# Tuning a minibinder against Asp3

The target was accessory Sec system protein Asp3 from Micrococcales, possibly a single domain of it, and the starting design was an 81-residue helical minibinder.

Target: MRRGEIAIVRWGSPNSRASLYGSALTLKATGEIEVVNRLMPSGTTLQEWYSYTDYQSVRGAPSLPLLHHGKTYRIDAVIAATPADSVIFDVRYYDRFNGLLRTEVLYAPSRSFEYPADCHHYTIRLLNAGCDRLEFASFALLEVDEHGQQ

Starting design: MSFWDLIYDILLKLLEDGVPPEVIIALLAKVSQYIFKSLPPEGREKFVRENRKLIRKIVKELLKRDEKEEEKSSSSSSSSQ

Co-folded model of the target and the binder:
């Protein structure tokens, strides 16, 4: 477990909000996923992970950890996309009435996100940004420390 | 000028006018999925080929802008003493 690492998230269960129509999907015994689809338009949701229970979309316990308001986090994914850099993550923040507060798009690995003060729960999505083939092992959620260390 | 070049120019103008990257990506995604759904199966591969070029150009532009912002921030820090 790395410094600041608070969770490791795997692909998990099929998600009805994901749009994998026409995809060749392979689940390995290790939990790794391969998705092959050359007919995905931009912004197709490949997978979504939840910090709360949504019986309409996902059956089972939430896969995302609780986060602290005002803290900054980043995603470190173990993935291989073809072509390179053809998937992106976003974070969606919701209030206690399940109203969408805002979305934060993490179009680069170096981008971080701050958990908003008024956020009750959040989701993370993996989005298509020109991908033909994706190998996905996991992603880590890490807390970013202002004390970066020299 | 192609249809795709026009769309790119429009998205760039929105970005320059201060529209957040999140809105640019969402708009591109929503329009792309709407058009894709309206196409017959025979036309979808050609659409996706051009559509992926567009999203990649937008993402490259966003990365380029982030690099410039980081360079300005680093220069200020370096020269502060």
């Amino acid at each position: 477990m790395r410094r600041g690492e608070i969770a490791i998230v795997r692909w998990g269960s099929p998600n009805s909000r994901a749009s994998l129509y026409g995809s060749a999907l392979t689940l390995k015994a290790t939990g790794e996923i391969e998705v092959v689809n050359r007919l995905m338009p931009s912004g197709t949701t490949l997978q979504e992970w939840y910090s709360y229970t949504d019986y309409q979309s996902v059956r089972g316990a939430p896969s995302l950890p609780l986060l602290h308001h005002g803290k900054t986090y980043r995603i470190d994914a173990v993935i291989a996309a073809t072509p390179a850099d053809s998937v992106i993550f976003d974070v969606r923040y919701y209030d206690r009435f399940n109203g969408l507060l805002r979305t934060e798009v993490l179009y680069a690995p170096s981008r971080s996100f701050e958990y908003p003060a008024d956020c009750h729960h959040y989701t993370i999505r993996l989005l298509n940004a020109g991908c033909d083939r994706l190998e996905f092992a996991s992603f880590a959620l890490l807390e970013v420390d202002e004390h970066g260390q020299q | 000028m192609s249809f795709w070049d026009l769309i790119y120019d429009i998205l760039l103008k929105l970005l320059e006018d201060g529209v957040p990257p999140e809105v640019i990506i969402a708009l591109l995604a929503k329009v792309s999925q709407y058009i894709f759904k309206s196409l017959p199966p025979e036309g979808r591969e050609k659409f996706v080929r051009e559509n992926r070029k567009l999203i990649r150009k937008i993402v490259k532009e966003l990365l380029k802008r982030d690099e410039k912002e980081e360079e300005k921030s680093s220069s200020s820090s370096s020269s502060s003493q």

Binder helices 2 and 3 lay across a surface made mostly of loops. Binder Q33 and N51 hydrogen-bonded to target S42, with I55 resting between target S42 and A129. Binder R52 formed a salt bridge with target D132. Farther along helix 3, L62, L63 and D66 gathered around target Y107. All structures and binding effects here were computed, and none were measured.

## Mutant 1: R52→A + L63→R

The predicted verdict on R52→A + L63→R was improved binding. Alanine at binder position 52 stayed against target G130 but gave up the D132 salt bridge and a hydrogen bond to the R38 backbone. At 63, leucine had only leaned on target Y107 and A108, whereas arginine paired with acidic D85 and hydrogen-bonded to the Y107 backbone. Neither mutation could be credited alone, and both were carried forward as the running best.

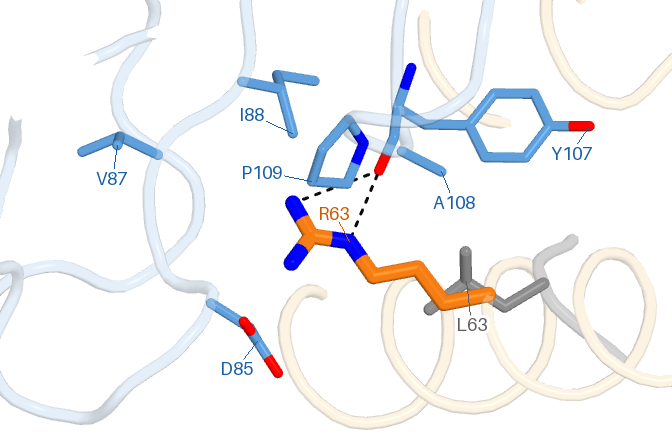
L63→R near target D85, Y107 and A108, with the old side chain gray, the new one orange and target residues blue. Dashes in these pictures mark polar contacts in a single prediction; only those that persist from model to model count as bonds in the text.

## Mutant 2: Q33→L + R63→S

The Q33→L + R63→S variant was predicted to bind much worse. Binder L33 touched target P41 but could not reproduce glutamine's hydrogen bonds to T44 and the S42 backbone. The short binder S63 only grazed target Y107 and A108, losing arginine's salt bridge and backbone bond. Stripping polar contacts from two sites at once probably explained the large loss.

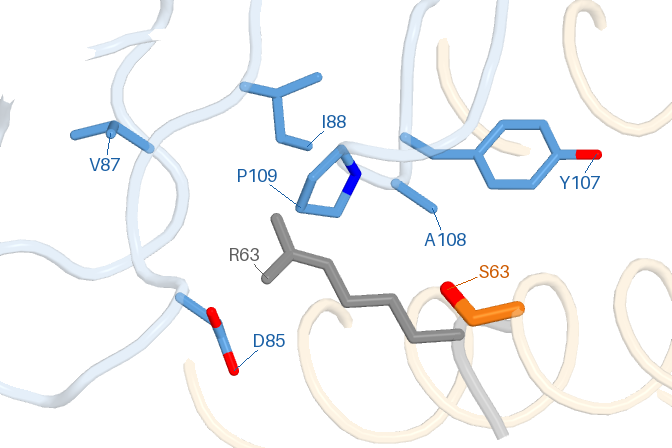
R63→S beside target D85, Y107 and A108.

## Mutant 3: I55→F

In the I55→F variant, the binder's modelled hold on the target was essentially unchanged. Phenylalanine kept isoleucine's contacts with target S42 and A129 and also reached G43. The site apparently had room for a ring without rewarding it, and I55 stayed.

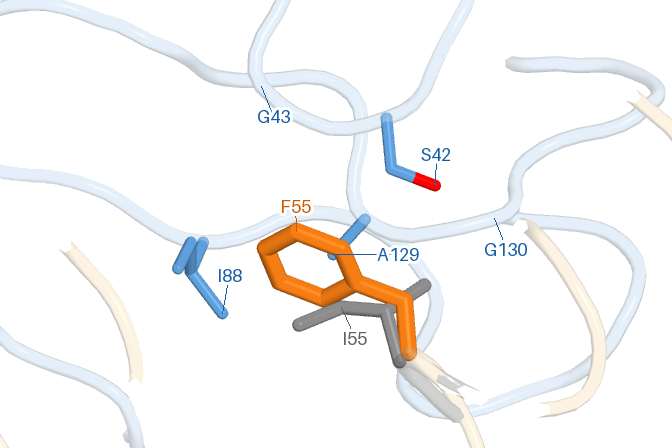
I55→F among target S42, G43 and A129.

## Mutant 4: N51→F

With the running best as the baseline, N51→F lowered predicted affinity. Asparagine had hydrogen-bonded to both the backbone and side chain of target S42, while phenylalanine merely lay against it. Binder S32 picked up a bond to that backbone, but this evidently did not compensate. The loop seemed to need a polar partner at 51.

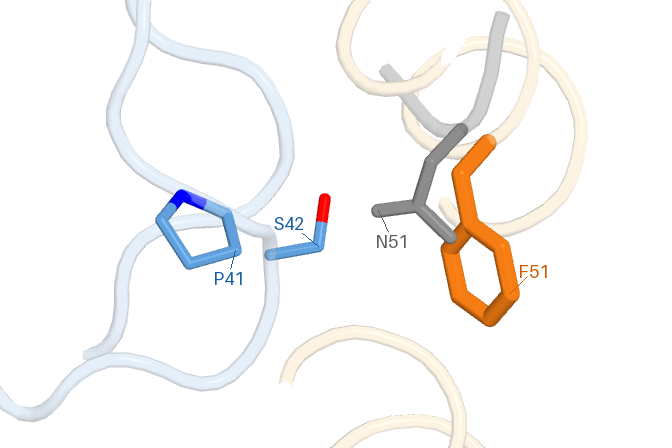
N51→F next to target P41 and S42.

## Mutant 5: Q33→M + I55→L

Given Q33→M + I55→L, the binder was expected to bind worse. Binder L55 touched target S42 and A129 just as isoleucine had. Binder M33, like leucine before it, traded the hydrogen bonds to target S42 and T44 for contact with P41. That made position 33 the likelier cause, although the pairing left it unproven.

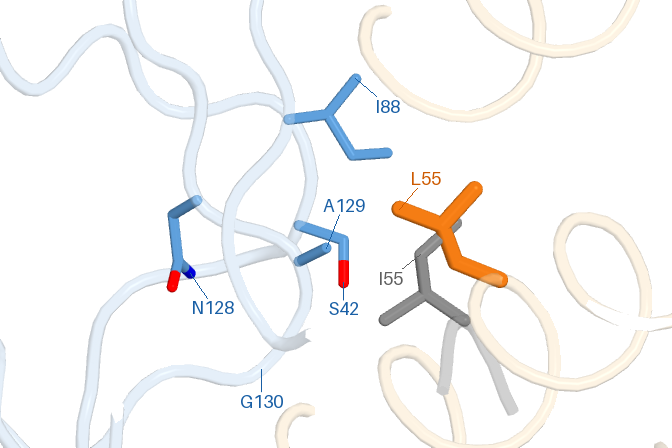
I55→L between target S42 and A129.

## Mutant 6: R56→W

The R56→W variant was dropped, with weaker predicted binding. Arginine had run along target P83, S86 and G130 and hydrogen-bonded to the G130 backbone. Tryptophan lay against target A84, D85 and S86 and bonded to the A129 backbone instead. A flexible, positive side chain may have suited this spot near acidic D85 better than a rigid ring.

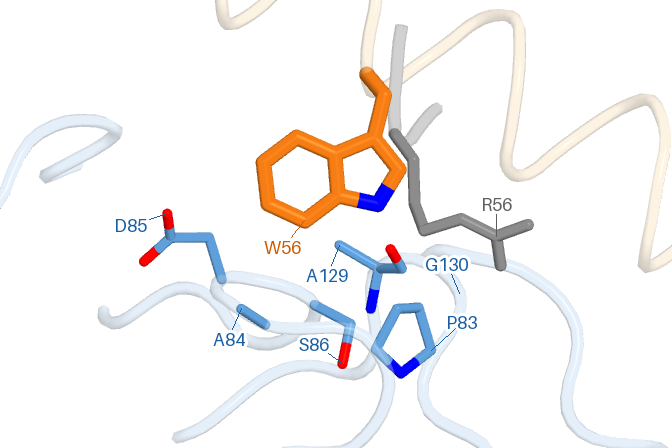
R56→W near target P83, D85, S86, A129 and G130.

## Mutant 7: E70→G

The computed verdict on E70→G was unchanged binding. Glutamate had only brushed target S110, and glycine made no lasting contact, while binder D66 gained a hydrogen bond to S110. Position 70 appeared peripheral, and the mutation was not kept.

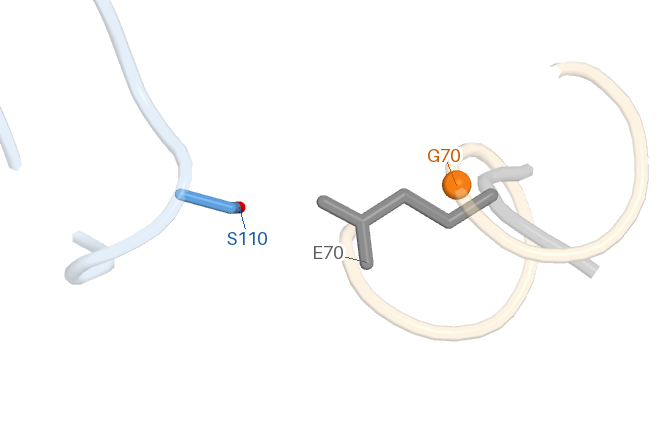
E70→G near target S110.

## Mutant 8: R56→Y + D66→G

The R56→Y + D66→G variant bound far worse in the prediction. Neither new residue held on to the target. Gone were binder R56's contacts with target P83, S86 and G130, along with binder D66's hydrogen bond to target Y107 and salt bridge to R111. Binder Q33 also lost its hydrogen bonds, suggesting a wider loosening that could not be assigned to either mutation.

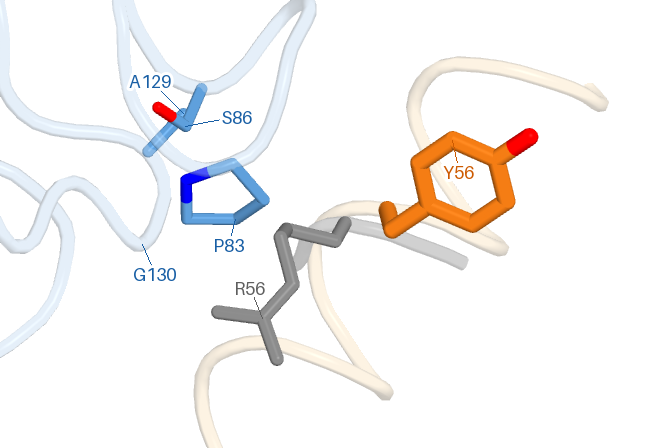
R56→Y beside target P83, S86 and G130.

## Mutant 9: Q33→E + D66→E

In the Q33→E + D66→E variant, the predicted hold was about the same, although the binder shifted on the target. Binder E66 preserved the bond to target Y107 and the salt bridge to R111, as a longer acid plausibly could. Binder E33 left target S42 and T44 to hydrogen-bond with Y21. Glutamine's original bonds thus seemed replaceable in this setting, but neither mutation was adopted.

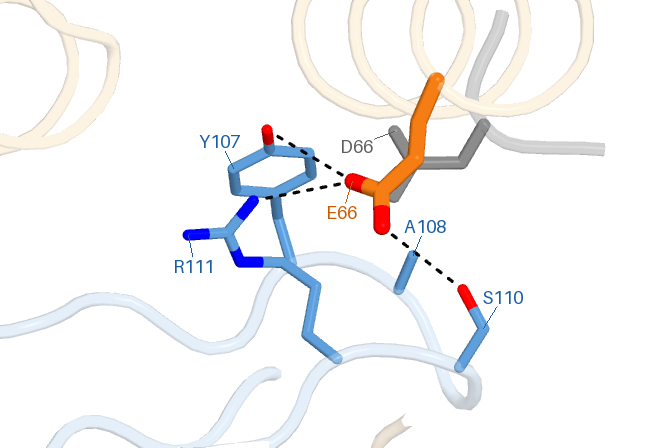
D66→E near target Y107 and R111.

## Mutant 10: R63→Q

Against the running best, R63→Q kept computed affinity near baseline. Glutamine lost the salt bridge to target D85 but retained the Y107 backbone bond and the contact with A108. This suggested that a long hydrogen-bond donor mattered more here than positive charge. R63 stayed.

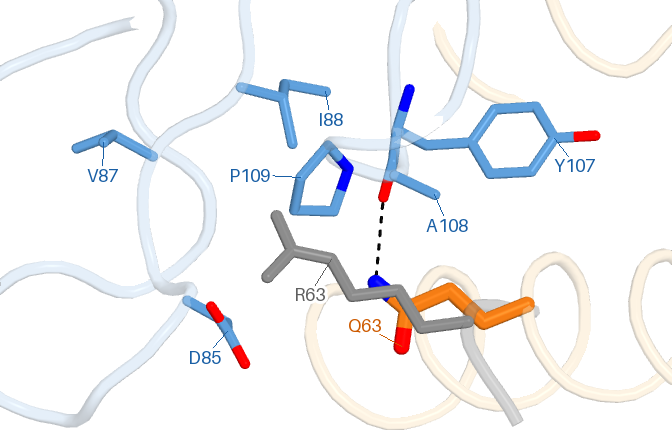
R63→Q among target D85, Y107 and A108.

## Mutant 11: S32→W

With S32→W, the binder was expected to bind worse. Tryptophan touched target S42, as serine had, but neighbouring binder Q33 lost its bonds to target S42 and T44. The bulky ring probably disturbed the fit against this loop.

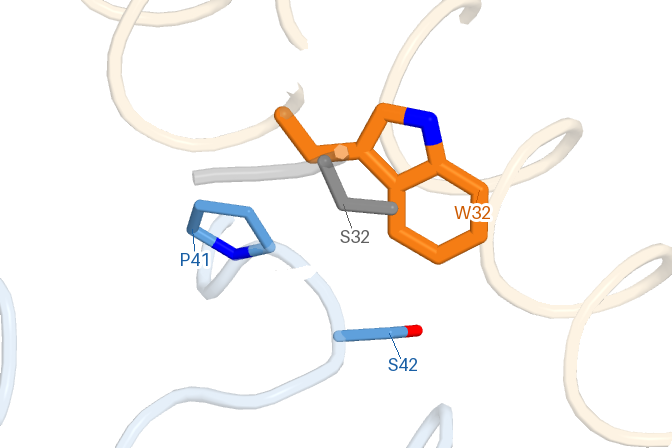
S32→W beside target P41 and S42.

## Mutant 12: R44→L + A52→Y

The R44→L + A52→Y variant was dropped, its predicted binding far weaker. Binder R44 had only skimmed target L39, and binder A52 had sat against target G130. The mutant could not be placed reliably on the target, so there were no new contacts to explain the result. Crowding by tyrosine was one possibility.

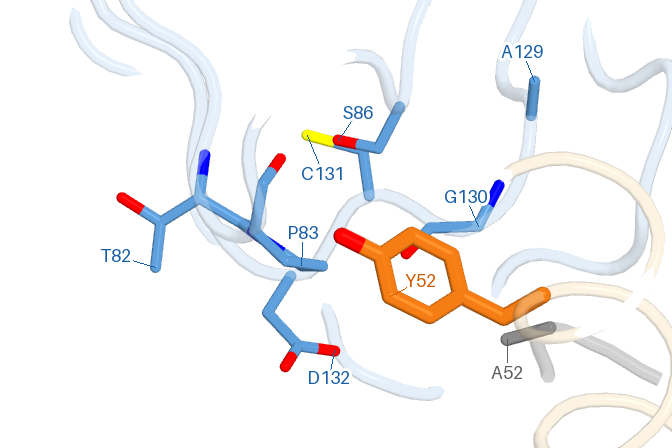
A52→Y laid onto the earlier design's pose, near target A129, G130 and D132.

## Mutant 13: R63→D

The predicted verdict on R63→D was reduced binding. Aspartate still touched target A108 but lost both the D85 salt bridge and the Y107 backbone bond. Unlike the tolerated glutamine, it could not donate that hydrogen bond, and its negative charge may have been repelled by target D85.

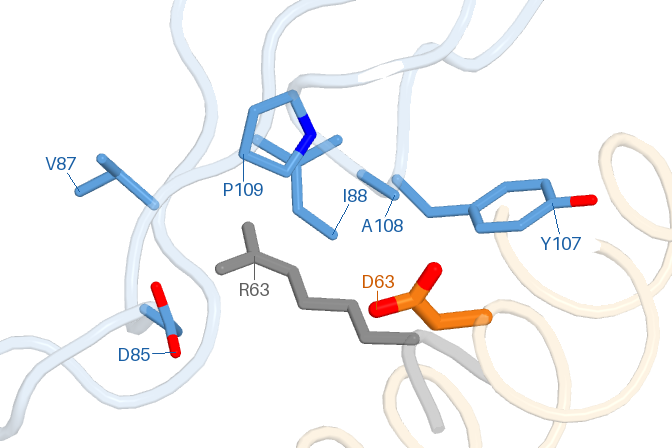
R63→D near target D85, Y107 and A108.

## Mutant 14: I55→M

The I55→M variant was predicted to bind better and became the running best. Methionine touched the same target residues, S42 and A129, while binder K60 gained contact with target D85. These contacts did not clearly explain the gain. An unbranched, flexible chain may have settled between the loops more easily than isoleucine or phenylalanine.

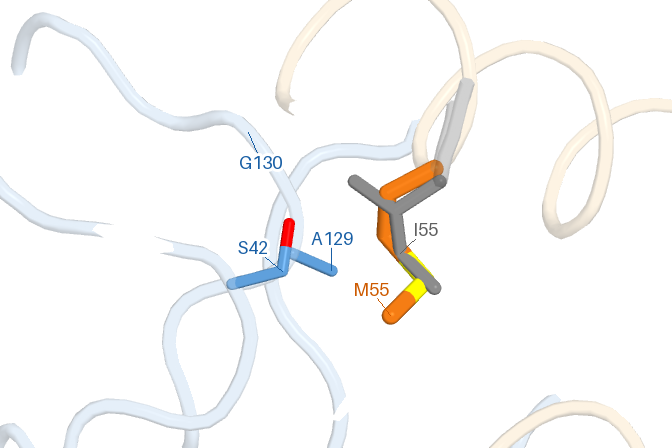
I55→M among target S42, A129 and G130.

## Mutant 15: I58→V

In the I58→V variant, the modelled hold was about the same. Neither side chain made lasting contact with the target, so removing one carbon presumably left the interface alone. I58 was retained.

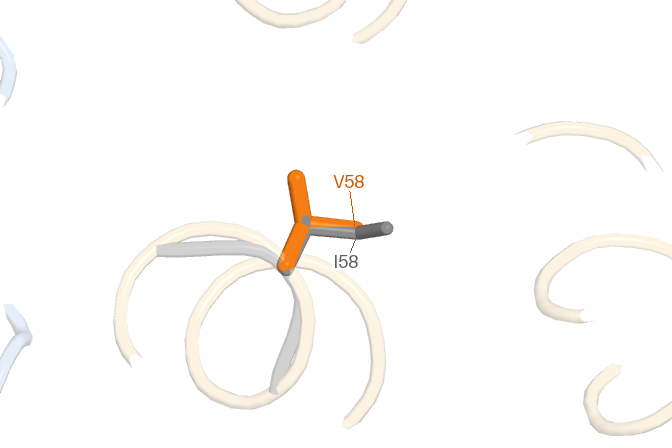
I58→V, with no target residue close enough to be drawn.

## Mutant 16: A52→Y

Relative to the running best, A52→Y lowered predicted affinity. Alanine had touched only target G130. Tyrosine added contact with target M40 and P41 and hydrogen bonds to N37, N128 and the M40 backbone, while binder V48 lost contact with target M40. The richer contacts did not account for the loss, but both mutants carrying Y52 fared worse, hinting that the ring fitted poorly.

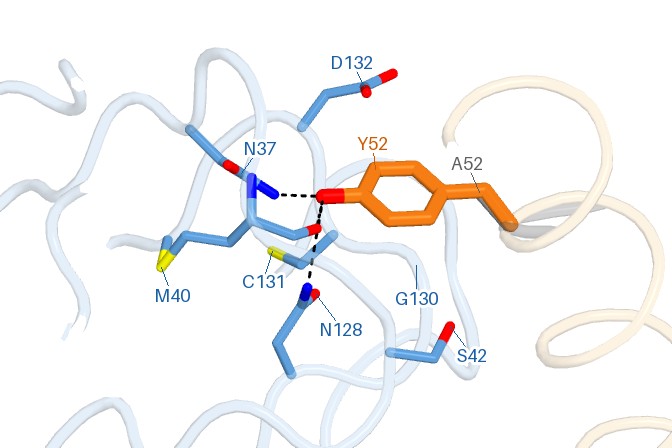
A52→Y near target N37, M40, N128 and G130.

## The best design

The best design overall was mutant 14, carrying R52→A + I55→M + L63→R. Its interface was modelled with confidence, and its predicted binding was far better than that of the start.

Final design: MSFWDLIYDILLKLLEDGVPPEVIIALLAKVSQYIFKSLPPEGREKFVRENAKLMRKIVKELRKRDEKEEEKSSSSSSSSQ

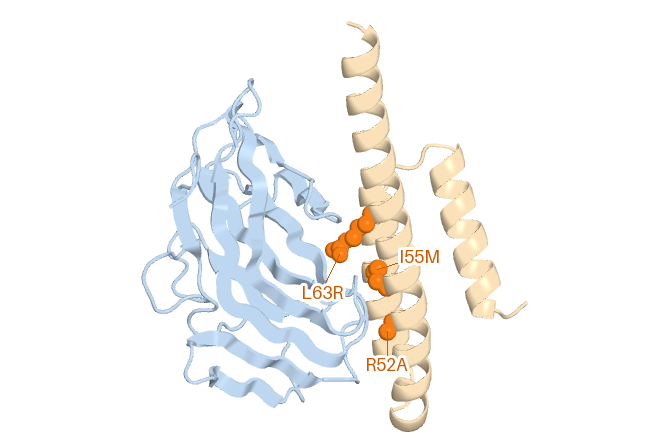
The whole final complex, with the target pale blue, the binder pale orange and the side chains that differ from the start as orange spheres.

## What this target wants

Around target S42, the predictions favored small or polar binder residues: serine at 32, asparagine at 51 and a hydrogen-bonding side chain at 33. Between target S42 and A129, they favored methionine at binder position 55. Facing target G130, they preferred alanine to tyrosine at 52, and arginine at 56.

Near target Y107, they favored a long donor at binder position 63, arginine or glutamine, and an acid at 66 to meet target R111. Binder F36, V48 and L62 supplied nonpolar contact but were never varied, while positions 58 and 70 tolerated smaller residues.

The predictions argued against aromatic rings at binder positions 32, 51, 52 and 56, and against aspartate at 63. Nonpolar residues at 33, serine at 63 and glycine at 66 also looked unfavorable, though each was tested only alongside another mutation.